User: Which surface of this antibiotic biosynthesis monooxygenase from Thermoleophilia does the nanobody cover?

Target: MIIVIARFRPHPDRREELVALLAEVQEASRRDDGCLDYGYFSEVVDPTSFIAVEEWRDREALDGHLRQDHVARLVAALPQLGDGRPEIQVHEIASSGPMQVPT

Starting nanobody: QVQLQESGGGLVQAGGSLRLSCAASGTLFNIYLRGWYRQAPGKEREFVAAITNVGSTLYADSVKGRFTISRDNAKNTVYLQMNSLKPEDTAVYYCAVLKFNDELSTLDLYWGQGTQVTVSS

Backbone model:
């Protein structure tokens, strides 16, 4: 299982345009083969700080997603709609499960 | 690391044509997208064209119908055929690739040094 964490900011003058694009990319990406979860979020205290949280079945699923047209559109637009360089980290997950709650 | 080398820029009259090339070398696996951006003096870098590993293409509205992106996988090279050039196409053109960096476990956009295109009226 693969987790992707991306951190980025909108250009101050282009926030609404970026959010509209992110909404489209989120909807399309959730339909990509092997997508287990996909979402864009803003930080509660600093709403100019955006995070993407993505969960993929395996590396093949992530690779297939990265070749899609909706990803190409996001990458194409991000240098103009974003402020600064995005940080995109890919995590290979050894194990996962619900948190055990003591009784 | 991946290295990108642009070539084919120059001075051309309005209505003319140029073909840009971007040769990739170094670590060439895990490249998902190849494209072109441009930057005119005093303006922000803007998207021009991109091509996916399956040959799907994307163009900015300002160049659609005039520019064609293509690739030669055997040469690890992407091309931008620019026809019907206009003075507003004058810019430094940058090759870019979306690539996974295995050492850092990061997904990044990598840039070439740029090639100047000047279109005179």
């Amino acid at each position: 299982m693969i987790i992707v964490i991306a951190r980025f900011r909108p250009h101050p003058d282009r926030r609404e345009e970026l959010v509209a694009l992110l909404a489209e990319v989120q909807e399309a990406s959730r339909r990509d083969d092997g997508c287990l979860d996909y979402g864009y979020f803003s930080e509660v205290v600093d709403p100019t700080s955006f995070i993407a949280v993505e969960e993929w079945r395996d590396r093949e699923a992530l690779d297939g997603h990265l070749r899609q047209d909706h990803v190409a559109r996001l990458v194409a637009a991000l240098p103009q709609l974003g402020d600064g360089r995005p940080e995109i980290q890919v995590h290979e997950i050894a194990s996962s499960g619900p948190m055990q709650v003591p009784t | 690391q991946v290295q990108l080398q642009e070539s084919g820029g120059g001075l051309v009259q309005a209505g003319g044509s140029l073909r840009l090339s971007c040769a990739a070398s170094g670590t060439l696996f895990n490249i998902y997208l190849r494209g072109w951006y441009r930057q005119a003096p005093g303006k922000e870098r803007e998207f021009v064209a991109a091509i996916t590993n399956v040959g799907s293409t994307l163009y900015a509205d300002s160049v659609k119908g005039r520019f064609t992106i293509s690739r030669d996988n055997a040469k690890n090279t992407v091309y931008l055929q620019m026809n019907s050039l206009k003075p507003e196409d004058t810019a430094v053109y940058y090759c870019a690739v979306l690539k996974f960096n295995d050492e850092l476990s990061t997904l990044d956009l990598y840039w070439g040094q740029g090639t100047q295109v000047t279109v005179s009226s």

Expert: It covers a helical stretch from target L66 to P79 and the neighboring strand around I88, where its CDR3 loop pairs backbone to backbone. Numbering is sequential along each chain, not an antibody scheme. All structures and outcomes here are computed, not measured.

User: Does S to P at binder position 105 retain, exceed or fall short of the starting design's binding?

Expert: It is predicted to fall short. Binder S105 in CDR3 makes backbone hydrogen bonds to target Q89 and V90. Proline keeps only the V90 bond, and binder L104 also loses its bond to Q89. A rigid residue with no backbone NH probably suits this particular pairing poorly.

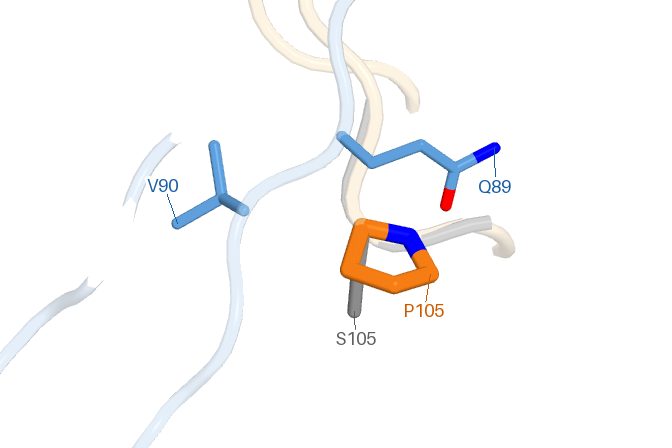
S to P at position 105 beside target Q89 and V90, with the old side chain gray, the new one orange and target residues blue. In every panel, a dashed line is a polar contact in that particular model; only those that persist from model to model count as bonds in the text.

User: What is the expected outcome of L to Y at position 107?

Expert: Binding is likely much impaired. Binder L107 rests against target L66 and I88 and pairs with the I88 backbone. The mutant has no reliable pose, so its contacts are unknown, but tyrosine may be too bulky and polar for this spot.

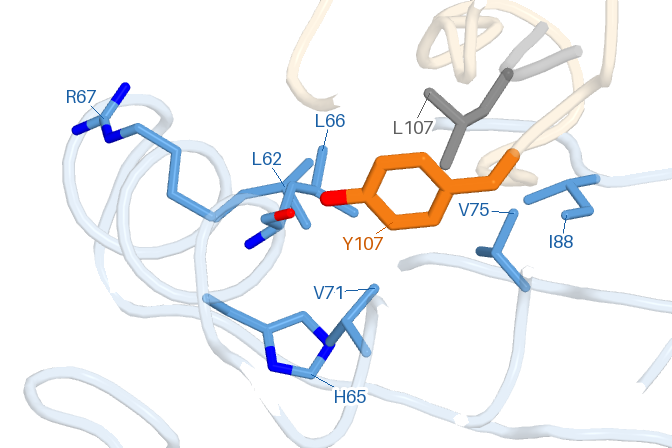
L to Y at position 107, overlaid on the earlier pose near target L66, V75 and I88.

User: Is L to N at position 104 an upgrade?

Expert: No, it is predicted to be a sideways move. Both residues bond to target Q89 through their backbone, which may explain why the side chain matters little.

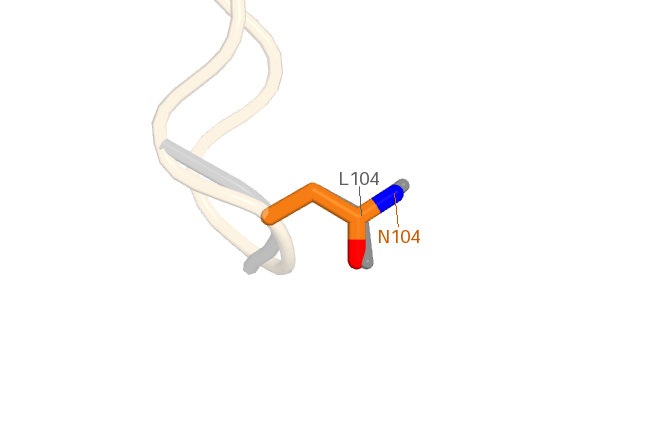
L to N at position 104, with no target residue close enough to draw.

User: Does R to M at position 34, together with S to P at position 105, damage the interface?

Expert: Yes, binding likely suffers badly. Proline again removes the bonds to target Q89, while binder Y32 loses its bond to target R59 and binder L33 leaves target V75. Proline alone costs less, which implicates the CDR1 mutation too. Neither residue at 34 steadily touches the target, so any effect is presumably indirect.

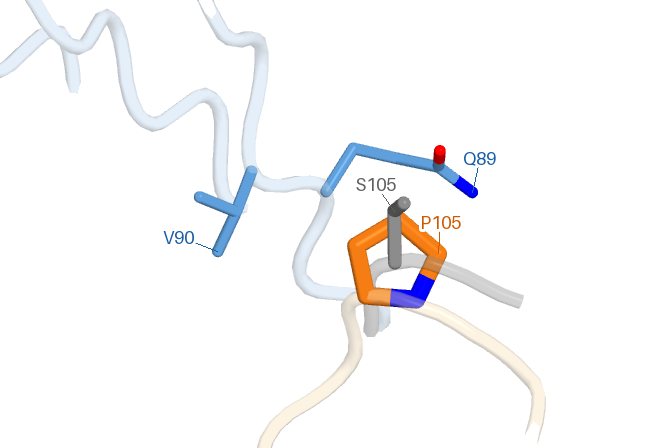
S to P at position 105 in the double mutant, beside target Q89 and V90.

User: Is S to R at position 105 a gain, a loss or neutral?

Expert: A predicted gain, making this mutant the incumbent. Arginine keeps both backbone bonds and adds a salt bridge to target E92, which seems to outweigh the like charge of nearby target R59. Elsewhere, binder N30 gains a hydrogen bond to R59.

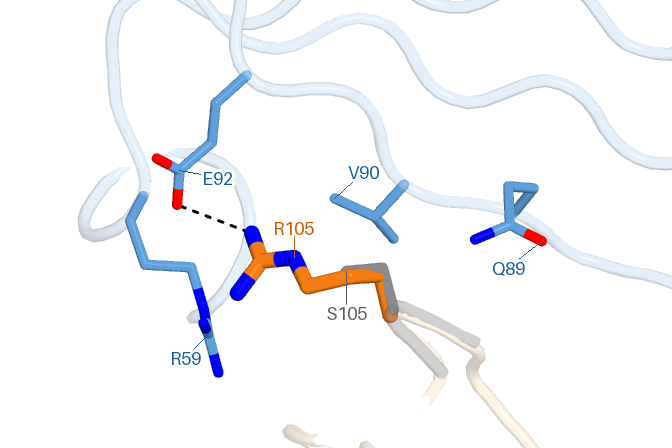
S to R at position 105, with target R59, Q89, V90 and E92.

User: I'm thinking about N to D at position 53. Worth it?

Expert: Probably, yes: a gain in binding is predicted. Binder N53 in CDR2 only grazes target R67, whereas the similarly sized but negative aspartate lies against it and forms a salt bridge, the likely source of the gain. The incumbent now carries D53 and R105.

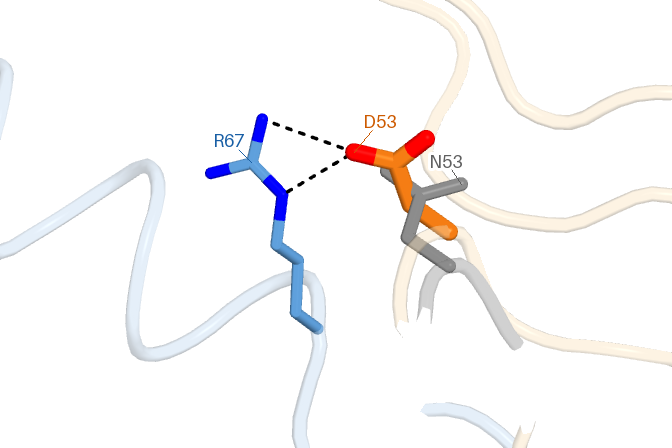
N to D at position 53, beside target R67.

User: How does L to I at position 98, with R to P at position 105, compare with the incumbent?

Expert: It is predicted to bind better, and the pose shifts. Binder I98 reaches target P79 as well as V75, which leucine already touches. Position 105 gives up the E92 salt bridge and its bonds to Q89 and V90, instead pairing with the target I88 backbone and leaning on Q89. Binder Y32 trades its bonds to target R59 and D63 for the backbone of L66 and A72.

The new pairing may be why proline is now tolerated, but neither mutation can be credited alone. Both join D53 in the incumbent.

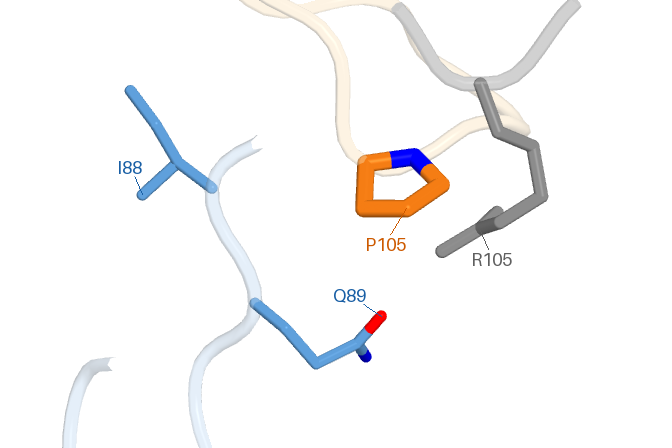
R to P at position 105 near target I88 and Q89, with the old binder overlaid on the new pose.

User: What should I expect from I to F at position 98?

Expert: Likely comparable binding, so isoleucine stays. Both side chains touch target V75 and P79, and the larger ring finds no new partner. Binder Y37 loses contact with target Q80 at no evident cost.

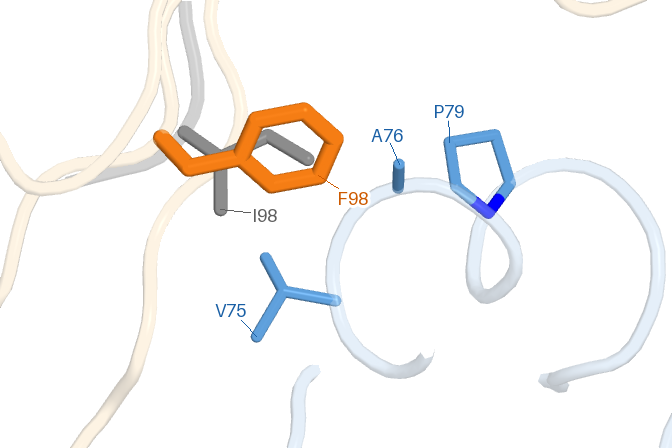
I to F at position 98, with target V75, A76 and P79.

User: Is P to L at position 105 an upgrade?

Expert: No, the prediction is a sideways move. Leucine keeps the backbone bond to target I88 and the contact with Q89, and binder T106 now touches target E87. The shifted pose apparently does not depend on proline's rigidity.

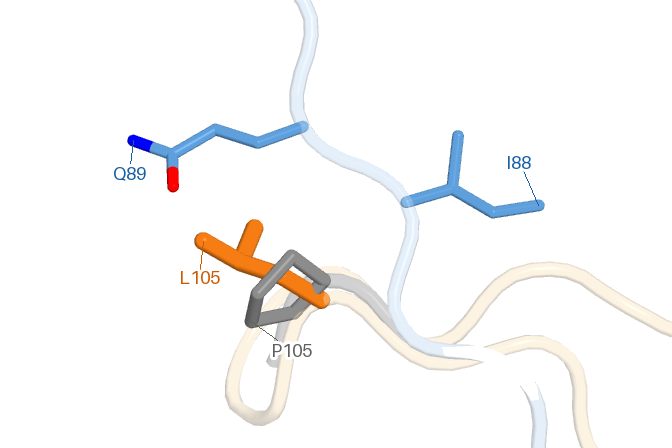
P to L at position 105, beside target I88 and Q89.

User: Does T to M at position 106 harm the interface?

Expert: No, binding likely holds. Binder T106 lies against target R85, and the longer methionine also reaches E87. A nonpolar chain probably gains little between these charged residues, and threonine stays.

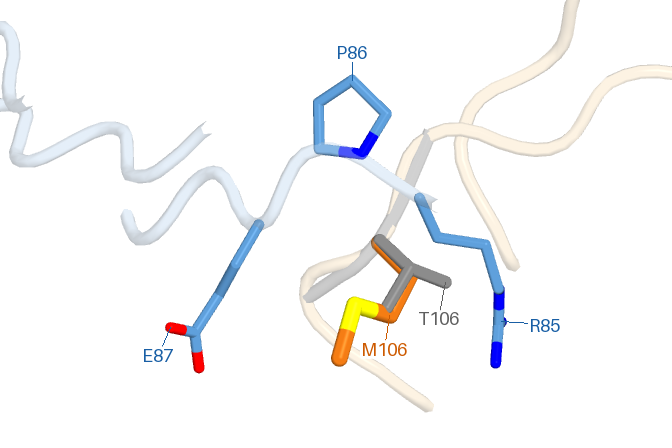
T to M at position 106, with target R85, P86 and E87.

User: How would you label I to F at position 98 combined with P to G at position 105?

Expert: Neutral for predicted binding. Phenylalanine again covers target V75 and P79. Glycine loses the contact with target Q89 but keeps the I88 backbone bond, suggesting that the main chain matters most here.

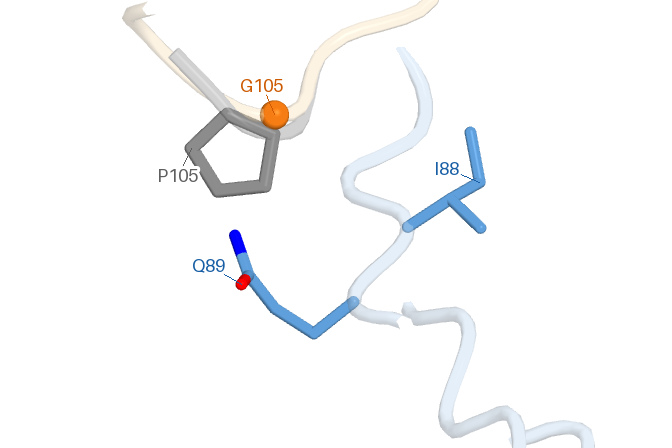
P to G at position 105 in the double mutant, near target I88 and Q89.

User: Is L to M at position 58 worth making?

Expert: Not for binding, as no change is expected. Both side chains at this CDR2 position rest on target A72 and R73, so one flexible hydrophobic residue seems to stand in for another.

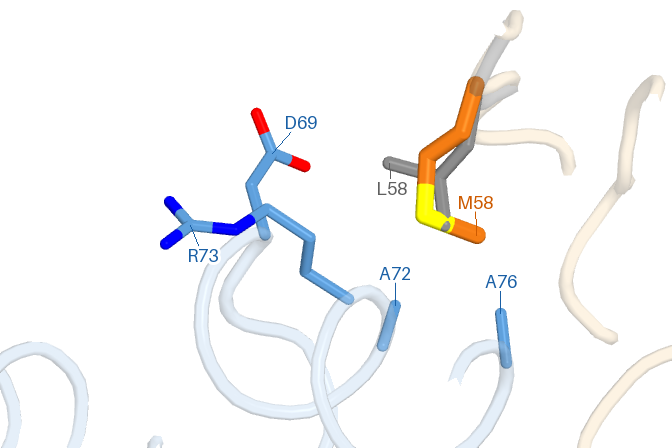
L to M at position 58, with target D69, A72, R73 and A76.

User: Does P to Y at position 105 retain, exceed or fall short of the incumbent's binding?

Expert: It is predicted to retain it. Like proline, tyrosine pairs with the target I88 backbone and touches Q89. Its ring adds no partner.

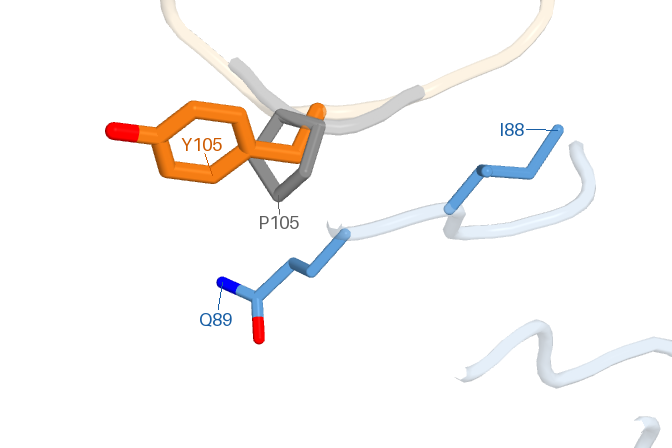
P to Y at position 105, beside target I88 and Q89.

User: What is the outlook for L to M at position 33?

Expert: Binding is likely comparable. Binder L33 in CDR1 covers target V75 and A76, and methionine adds A72. Leucine may already cover this nonpolar patch well enough.

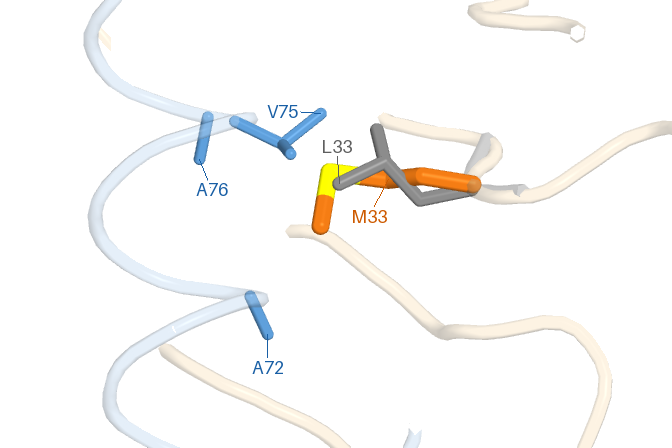
L to M at position 33, with target A72, V75 and A76.

User: Is T to W at position 106 an upgrade?

Expert: No, a sideways move is predicted. Tryptophan keeps threonine's contact with target R85 and adds E87, as methionine does. There seems to be room for bulk but no reward for it.

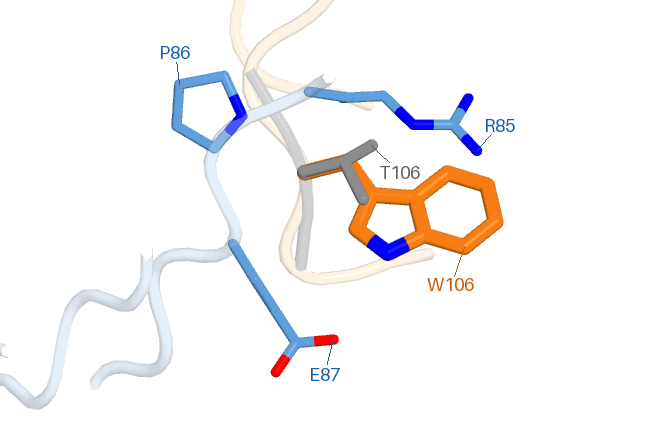
T to W at position 106, with target R85, P86 and E87.

User: Does T to V at position 52 damage the interface?

Expert: No, binding likely holds. Replacing the hydroxyl with a methyl turns a glancing contact with target A72 into a fuller one. Binder R45 and S56 gain hydrogen bonds to target Q80 and D69, while binder L33 and Y37 lose contact with V75 and Q80, so the changes may cancel.

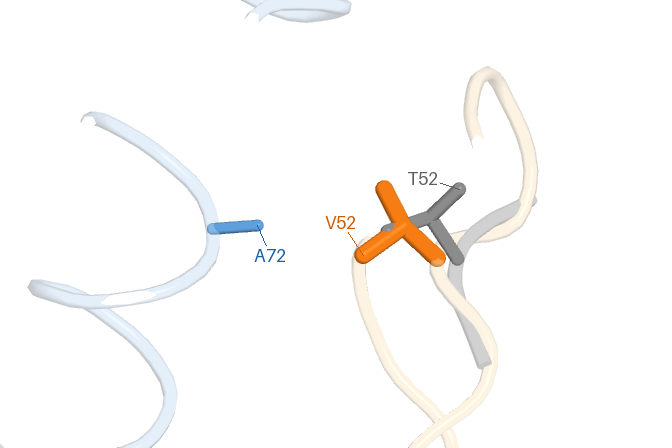
T to V at position 52, beside target A72.

User: Gain, loss or neutral for L to Q at position 104?

Expert: Predicted neutral. In this pose neither residue steadily touches the target, so added polarity probably has little to act on.

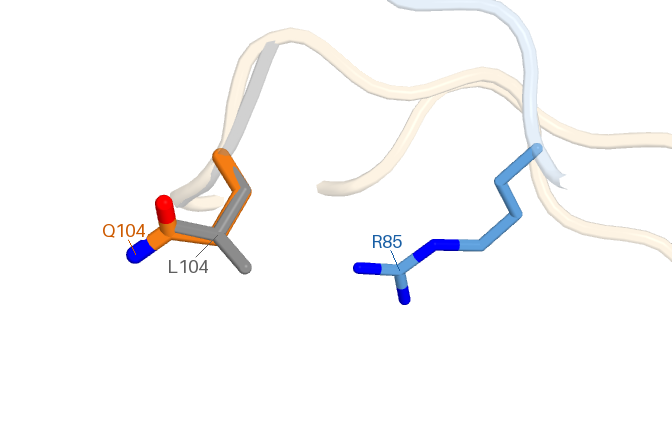
L to Q at position 104, near target R85.

User: Which design is best overall?

Expert: The incumbent with D53, I98 and P105, predicted to bind far better than the start and with a confidently modelled interface.

Its sequence: QVQLQESGGGLVQAGGSLRLSCAASGTLFNIYLRGWYRQAPGKEREFVAAITDVGSTLYADSVKGRFTISRDNAKNTVYLQMNSLKPEDTAVYYCAVIKFNDELPTLDLYWGQGTQVTVSS

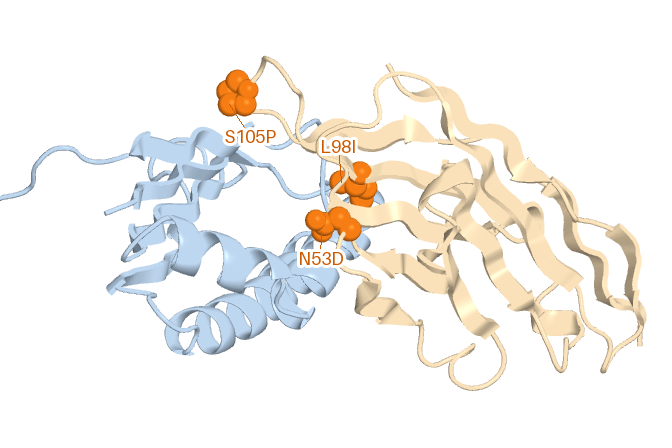
The whole final complex, with the target pale blue, the binder pale orange and side chains that differ from the start as orange spheres.

User: What does this target want from a binder?

Expert: The predictions favor hydrophobic cover over target A72, V75, A76 and P79, supplied by binder L33, F47, L58, I98, L109 and W111, with the tyrosines at 32 and 37 bonding to the helix backbone. They also favor CDR3 backbone pairing, binder 105 with target I88 and 107 with P86, alongside binder F100 and L107 against I88.

Acidic side chains suit the target's arginines: binder D108 meets R85, and E44 meets R14. Aspartate at 53 is favored for its salt bridge to R67 in the earlier pose, though that bridge is not among the final contacts.

Position 105 depends on the pose: the original one favors arginine and disfavors proline, while the shifted one accepts proline, leucine, glycine or tyrosine. Position 104 tolerates polar residues, and extra bulk at 98 or 106 brings no predicted gain. The predictions argue against tyrosine at 107 and, less directly, methionine at 34.